# Fitting a nanobody to a bacterial cupin domain

A proline, the first of two in a row, sits where a strand gives way to a loop on the target, a bacterial cupin domain-containing protein. A 112-residue nanobody is modelled against this site.

Target sequence: MNVTILPIPTSSRELLANANGWRETVVPPGTSIAKHYHDFQAFYYTFGIPKMKTDEGEVTLPEAAMVVVPSGVVHGWIGPDCQLGSAVGHFHEGHGYHYVEENENSAVLNN

Starting nanobody: EVQLVESGGGLVQAGGSLRLSCVASGIILSLNAQAWYRQPPGNERDWVATINGDKTKYADSVKGRFTVSRDNAKNTLYLQMNSLEPEDTATYYCWDLKSQIWGQGTLVTVSS

Folding the sequences together gives this model.
């Protein structure tokens, strides 16, 4: 798997929330974000997201993680099964995104 | 312009019921997923319920007491809250997944 997943302290969310350029996508239990890829390497900070979609299946994530996704690598997000707060946060802008067709009720975000 | 407007909150005694409404404009609710969250005084916002197509999902603390539903003709999301407890006291927010927006919230106070 070309994706890097590094556990981080859950307290990191508070530090990031005040950072300039920080953007969070909330992914409630019972929802998901459609598979996509970027023209650049993406750095994500994930909280309460139980799984990441990949072309090779679903990957279980730590309670809080930094996730580095290389350019061209297909990924998506699946909200948790329980009541944990869930978010995918990043500092990159909403361009260079390429959504991949799915058979699921997954969201395609304009960012 | 996308807007979500919650209503139906108020003061109710423990054991009572309320129905919250969330009216949407600028988006069509039936085309994606929505959730209810609540923020107890002095605490973080907690997930309550999700509706996604024909599927619903509930936080353990409200399961069996709360029901999320949607009236597509009125473009309105509902939360029916039964057997209310003081611990349900919070500002309740609706959330739309695709647009990533919150409503302004409606306050529910459950007295013992």
């Amino acid at each position: 798997m070309n994706v890097t997943i590094l556990p981080i302290p859950t307290s990191s969310r508070e530090l990031l929330a005040n950072a300039n350029g920080w953007r969070e996508t909330v992914v409630p239990p019972g929802t998901s974000i459609a598979k996509h890829y970027h023209d650049f390497q993406a750095f994500y900070y994930t909280f309460g997201i139980p799984k990441m979609k990949t072309d090779e299946g679903e990957v279980t994530l730590p309670e809080a993680a930094m996730v580095v996704v290389p350019s061209g690598v297909v990924h998506g997000w699946i909200g948790p099964d329980c009541q944990l707060g869930s978010a995918v946060g990043h500092f990159h802008e909403g361009h260079g995104y390429h959504y991949v067709e799915e058979n699921e009720n997954s969201a395609v975000l304009n960012n | 312009e996308v807007q979500l407007v919650e209503s139906g909150g108020g003061l109710v005694q423990a054991g009572g019921s309320l129905r919250l409404s969330c009216v949407a404009s600028g988006i069509i609710l039936s085309l994606n997923a929505q959730a209810w969250y609540r923020q107890p005084p002095g605490n973080e916002r907690d997930w309550v319920a999700t509706i996604n197509g024909d599927k619903t999902k509930y936080a353990d603390s409200v399961k069996g007491r709360f029901t999320v539903s949607r009236d597509n003709a009125k473009n309105t999301l509902y939360l029916q809250m039964n057997s209310l407890e003081p611990e349900d006291t919070a500002t309740y927010y609706c959330w739309d997944l695709k647009s990533q927006i919150w409503g302004q919230g409606t306050l529910v106070t459950v007295s013992s």

Every structure and binding effect here is computed rather than measured. Numbering runs sequentially along each chain, without an antibody scheme. Residues belong to the nanobody unless marked as the target's, and CDR1, CDR2 and CDR3 are its variable loops.

## 1. N52L

N52, in CDR2, hydrogen-bonds to the backbone of target G30. I need a binder at least as good as the starting design. Does N52L clear that bar?

Prediction: No, it falls far short. No reliable bound pose emerges. Leucine is close to asparagine in size but lacks its amide, so the lost hydrogen bond is a likely cause.

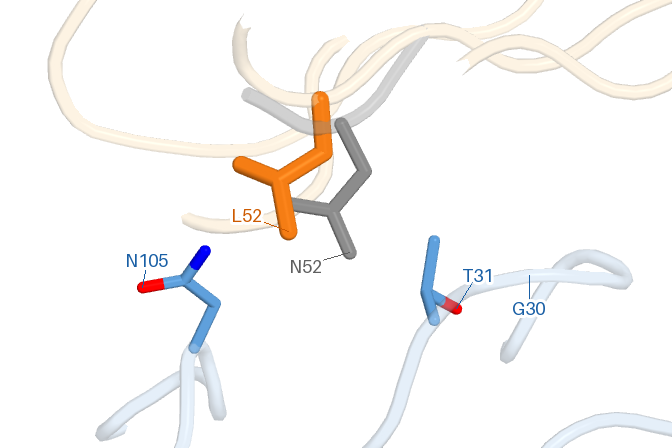
N52L overlaid on the earlier pose, with the old side chain gray, the new one orange and target G30, T31 and N105 blue. Only one of the repeated predictions is pictured each time, with dashes for its possible hydrogen bonds; the text counts only contacts that most of the models share.

## 2. N52T/K98L

N52 bonds to target G30, while K98, in CDR3, only grazes target V108 and L109. Which word fits the binding of N52T/K98L: stronger or weaker?

Prediction: Much weaker. The nanobody cannot be placed with confidence. Threonine's hydroxyl may not reach where the amide does, though either mutation could be responsible.

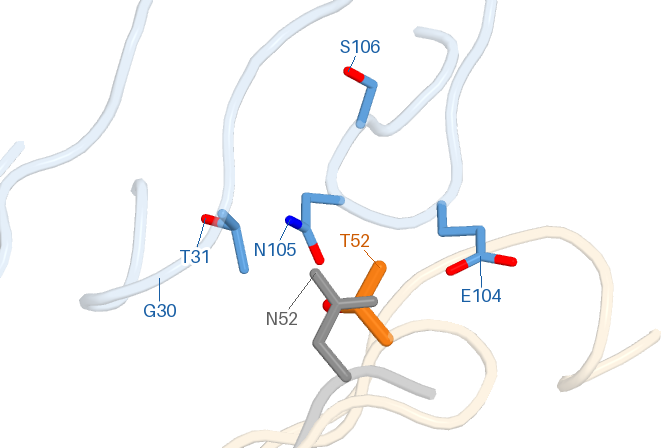
N52T with target G30, T31, E104, N105 and S106.

## 3. I27Y

I27, in CDR1, makes no consistent contact with the target. How should I27Y rank against the starting design?

Prediction: About level, so it is not kept. Tyrosine finds no lasting partner either, although N32 now rests against target A107. The position probably lies outside the interface.

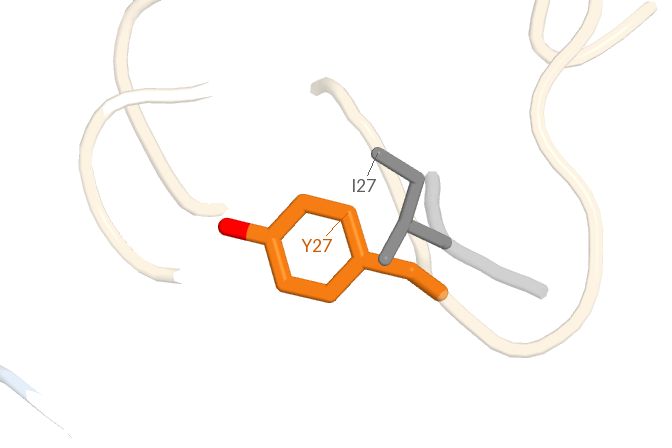
I27Y, with no target residue near enough to draw.

## 4. N52S/K98Y

This variant replaces N52, bonded to target G30, and K98, which brushes target V108 and L109. What does N52S/K98Y do to complex formation?

Prediction: It is strongly disfavoured, and no convincing pose remains. Serine is polar but may be too short to stand in for asparagine. Its effect cannot be separated from that of K98Y.

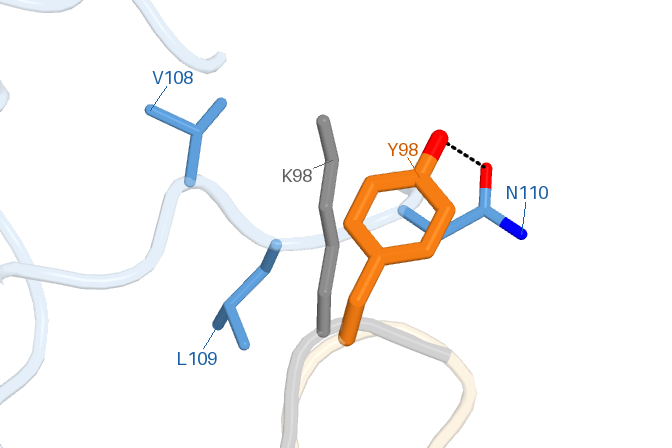
K98Y with target V108, L109 and N110.

## 5. T50D

T50, in CDR2, hydrogen-bonds to the backbone of target P29 and lies against target P29 and G30. Is T50D at least as good as the starting design?

Prediction: No, it is far worse, with no dependable pose. Proline's backbone can accept a hydrogen bond but cannot donate one, so aspartate probably puts a negative charge where a donor is needed.

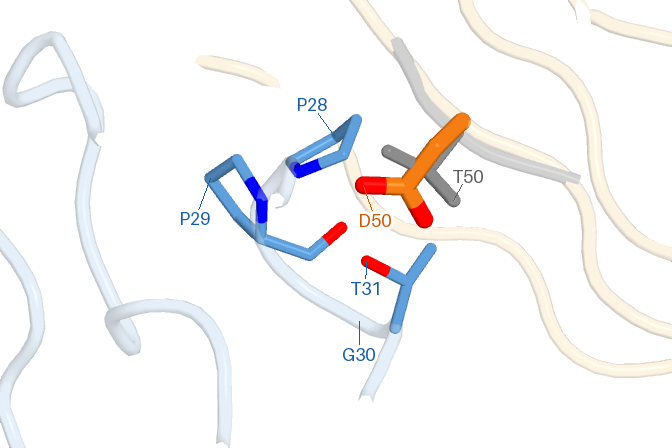
T50D overlaid on the earlier pose, with target P28, P29, G30 and T31.

## 6. N52F

N52F puts an aromatic ring in place of the amide bonded to target G30. Is binding stronger or weaker?

Prediction: Far weaker. The modelled complex is uncertain. Extra nonpolar surface apparently cannot make up for a hydrogen bond to exposed backbone.

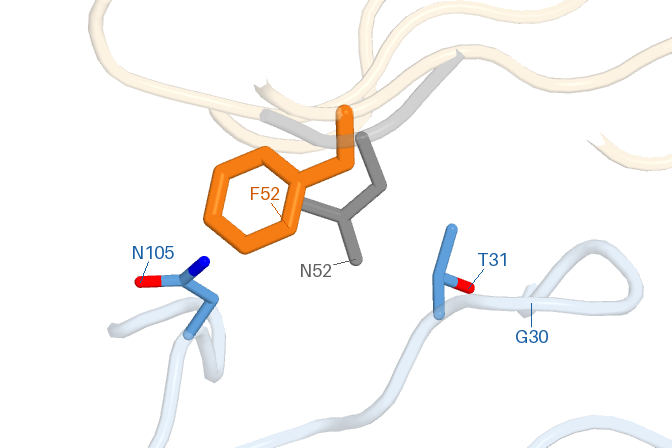
N52F overlaid on the earlier pose, with target G30, T31 and N105.

## 7. N52K

N52K swaps the same partner of target G30 for a long, positively charged side chain. Where does it rank against the starting design?

Prediction: Far below, without a trustworthy pose. Lysine can donate hydrogen bonds, so that ability alone seems insufficient. Together, the mutations here suggest that asparagine's reach and geometry matter.

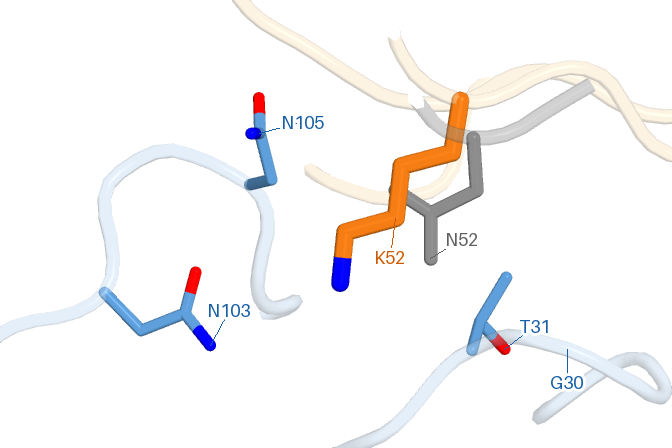
N52K with target G30, T31, N103 and N105.

## 8. Q34N/W95Y

Q34, in CDR1, has no regular target contact, while W95, in CDR3, sits against target V26 and P28. How does Q34N/W95Y affect complex formation?

Prediction: It is favoured, and this variant becomes the best design so far. Y95 keeps both contacts and adds a hydrogen bond to the backbone of target V26, while N34 stays unengaged. Elsewhere, A33 now meets target T31, Y37 meets target V26, and L97 meets target L109. In exchange, T50 stops packing against target G30, K57 loses its salt bridge to target D81, and Q100 loses its bond to the backbone of target V26.

Tyrosine plausibly suits this strand by offering a ring to its nonpolar surface and a hydroxyl to its backbone. However, Q34N may contribute indirectly, so neither mutation earns the credit alone.

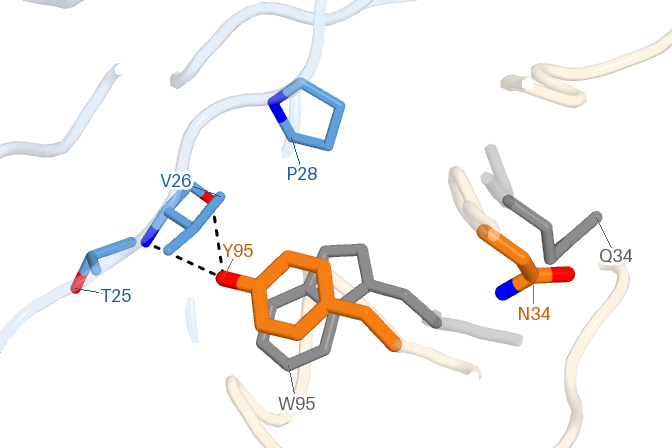
Q34N/W95Y with target T25, V26 and P28.

## 9. A35R

A35, in CDR1, touches target P28. The bar is now the Q34N/W95Y design. Does adding A35R clear it?

Prediction: No, it misses by a wide margin. No well-defined complex emerges. Long, charged arginine probably cannot fit where a methyl group meets the proline ring.

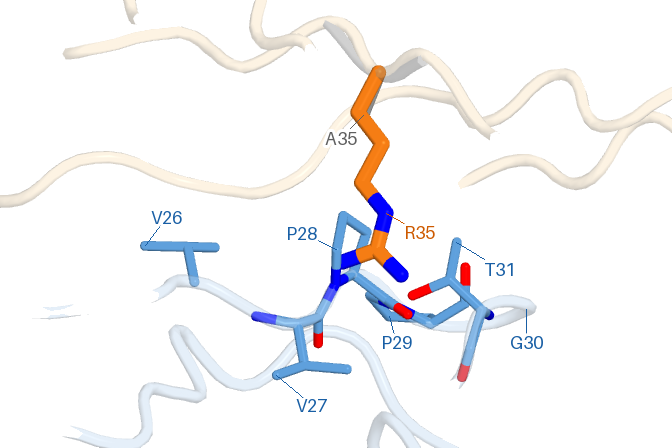
A35R overlaid on the earlier pose, with target V26 through T31.

## 10. Y95D

Y95 covers target V26 and P28 and bonds to that valine's backbone. Does Y95D make binding stronger or weaker?

Prediction: Much weaker, and the pose is unresolved. Aspartate removes both ring and hydroxyl, and likely leaves a poorly solvated charge against nonpolar residues.

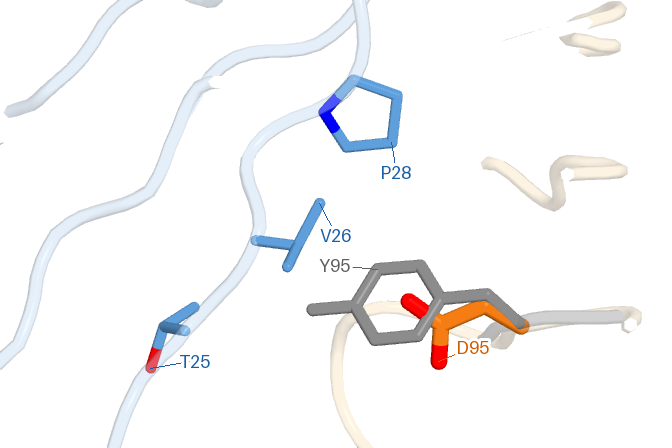
Y95D overlaid on the earlier pose, with target T25, V26 and P28.

## 11. L97M/Q100Y

In CDR3, L97 nestles among target T31, A107 and L109. Q100 touches target T25 and L109, and hydrogen-bonds to target T25 and the backbone of target N110. How should L97M/Q100Y rank against the best design so far?

Prediction: Far below it. No binding mode is reliable. Tyrosine may not reproduce glutamine's hydrogen bonds, and flexible methionine may pack less snugly than leucine, but neither effect is isolated.

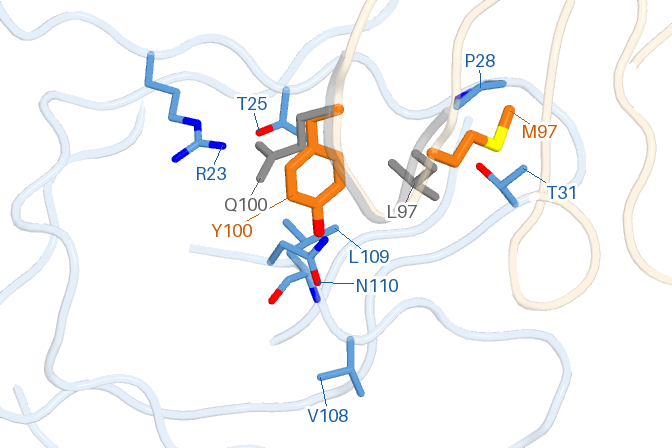
L97M/Q100Y overlaid on the earlier pose, with target residues including T25, T31, L109 and N110.

## 12. A35F/Y95V

A35 and Y95 both contact target P28, and Y95 also packs against and bonds to target V26. What does A35F/Y95V do to complex formation?

Prediction: It is heavily disfavoured, leaving the nanobody's placement uncertain. Phenylalanine may crowd the proline, while valine lacks tyrosine's reach and hydroxyl. Either could account for the drop.

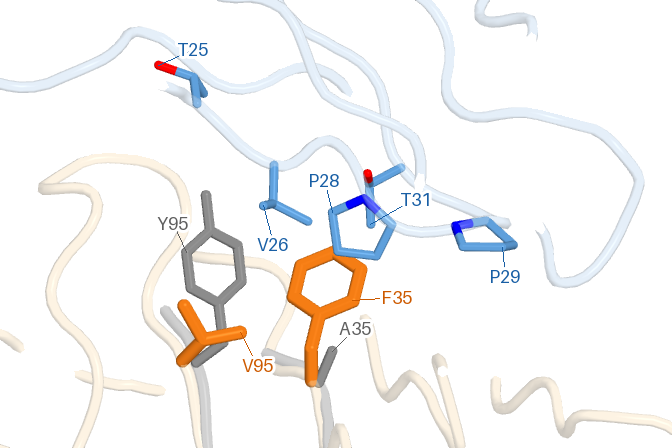
A35F/Y95V overlaid on the earlier pose, with target T25, V26, P28, P29 and T31.

## 13. A33K

A33, in CDR1, rests against target T31. Does A33K at least match the best design so far?

Prediction: No, it falls far short, with no credible pose. The space beside the target loop probably cannot accommodate lysine's length or charge.

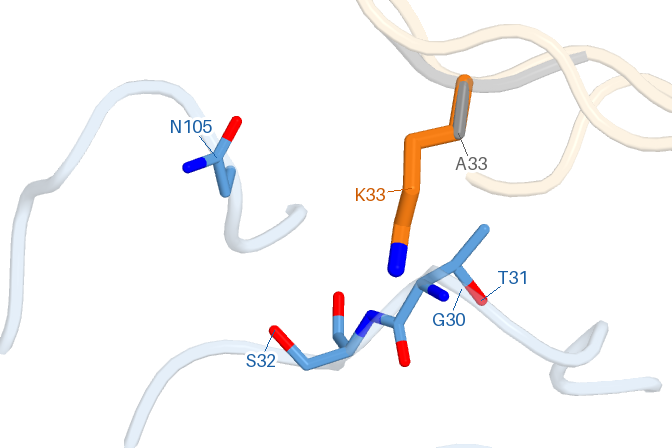
A33K overlaid on the earlier pose, with target G30, T31, S32 and N105.

## 14. L97P

L97 contacts target T31, A107 and L109. Which word fits the binding of L97P: stronger or weaker?

Prediction: Far weaker. Proline touches target P28 and A107 but misses target T31 and L109. Although K57 regains its salt bridge to target D81, K98 loses its hydrogen bonds to the backbone of target V108 and N110, along with its packing against the latter. Short, rigid proline may reshape CDR3 and so displace its neighbour.

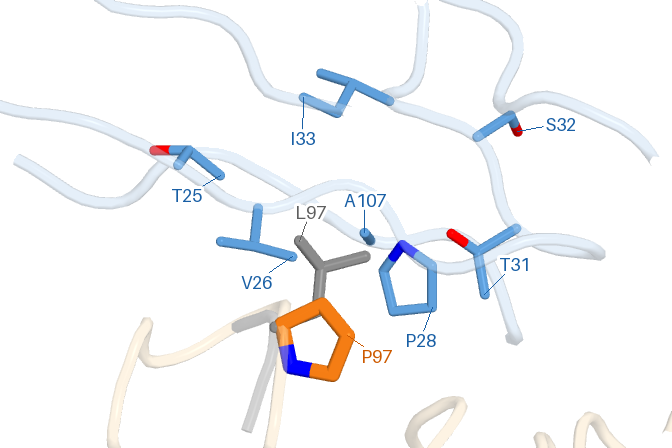
L97P with target residues including P28, T31 and A107.

## 15. L31K

L31, in CDR1, makes no consistent contact with the target. Where does L31K rank against the best design so far?

Prediction: Above it, so L31K is carried forward with Q34N/W95Y. Lysine has no lasting target partner either, and K98 loses its bond to the backbone of target V108. The contacts do not explain the gain.

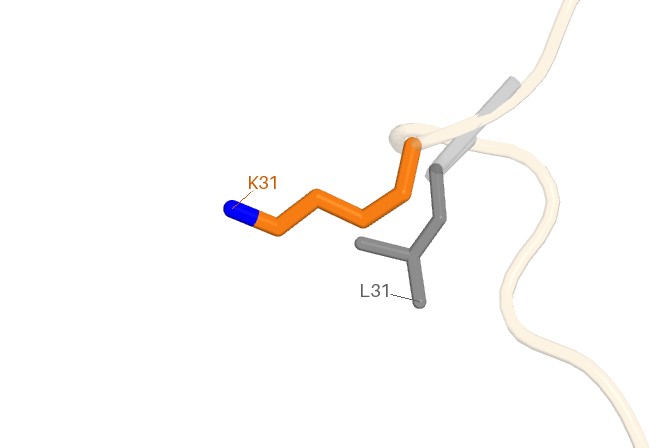
L31K, with no target residue near enough to draw.

## 16. A35W/T50V

A35 touches target P28, and T50 bonds to the backbone of target P29. How does A35W/T50V affect complex formation?

Prediction: It is strongly disfavoured, and no clear pose emerges. Tryptophan is probably too bulky, while valine keeps threonine's shape but lacks its hydroxyl. Both readings fit earlier variants, though this pair cannot distinguish them.

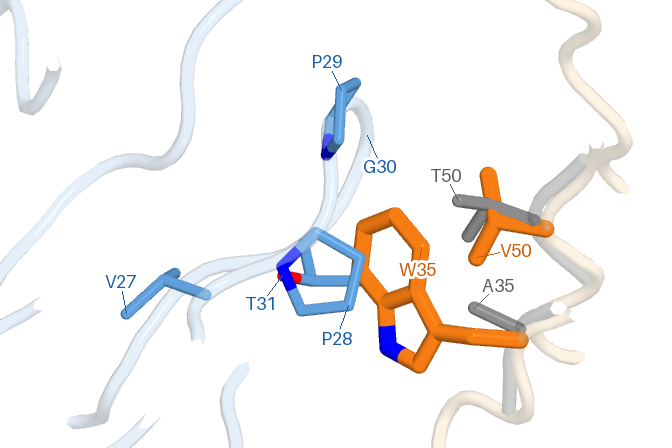
A35W/T50V overlaid on the earlier pose, with target V27 through T31.

## 17. L97F

L97 now lies among target P28, T31, A107 and L109. I need a binder at least as good as the best design so far. Does L97F qualify?

Prediction: No, it is far worse and has no dependable pose. Phenylalanine is also hydrophobic, so the site appears to select for leucine's size and branched shape.

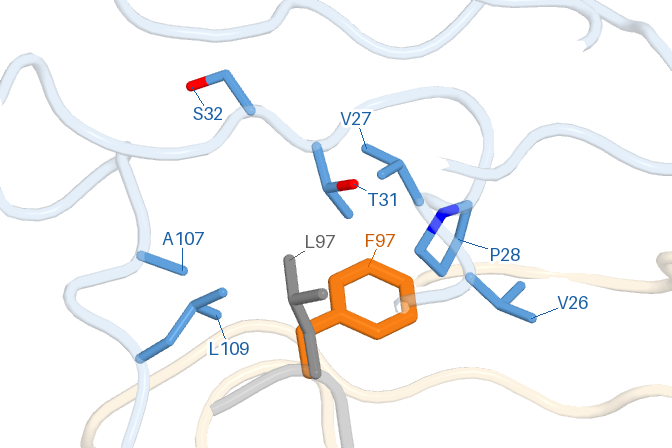
L97F overlaid on the earlier pose, with target residues including P28, T31, A107 and L109.

## The resulting design

The best design overall is L31K/Q34N/W95Y. It is predicted to bind far better than the start, and its interface is modelled with confidence.

Final sequence: EVQLVESGGGLVQAGGSLRLSCVASGIILSKNANAWYRQPPGNERDWVATINGDKTKYADSVKGRFTVSRDNAKNTLYLQMNSLEPEDTATYYCYDLKSQIWGQGTLVTVSS

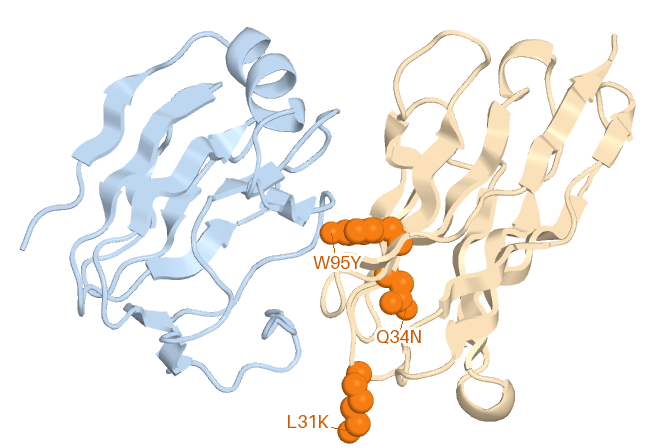
The whole final complex, with the target pale blue, the nanobody pale orange and the L31K/Q34N/W95Y side chains as orange spheres.

## What this target wants from a binder

The predictions favour a close, largely nonpolar fit around the two prolines. A35, Y37, Y95 and L97 surround target P28, while W47 and K57 lie against target P29. Aromatic Y37, Y95 and W102 cover target V26. Alanine is preferred at positions 33 and 35, and leucine at 97, where it spans the proline loop and target A107 and L109.

They also favour well-placed hydrogen bonds to the target's backbone: T50 to target P29, N52 to target G30 and N105, and Y95 to target V26. Q100 and the main chain of K98 bond to the backbone of target N110, and Q100 also bonds to target T25. Tyrosine at 95 is favoured together with asparagine at 34, and lysine at 31 helps without steady contact.

The predictions argue against long, charged side chains at 33 and 35, aspartate at 50 or 95, proline or phenylalanine at 97, and replacing the asparagine at 52.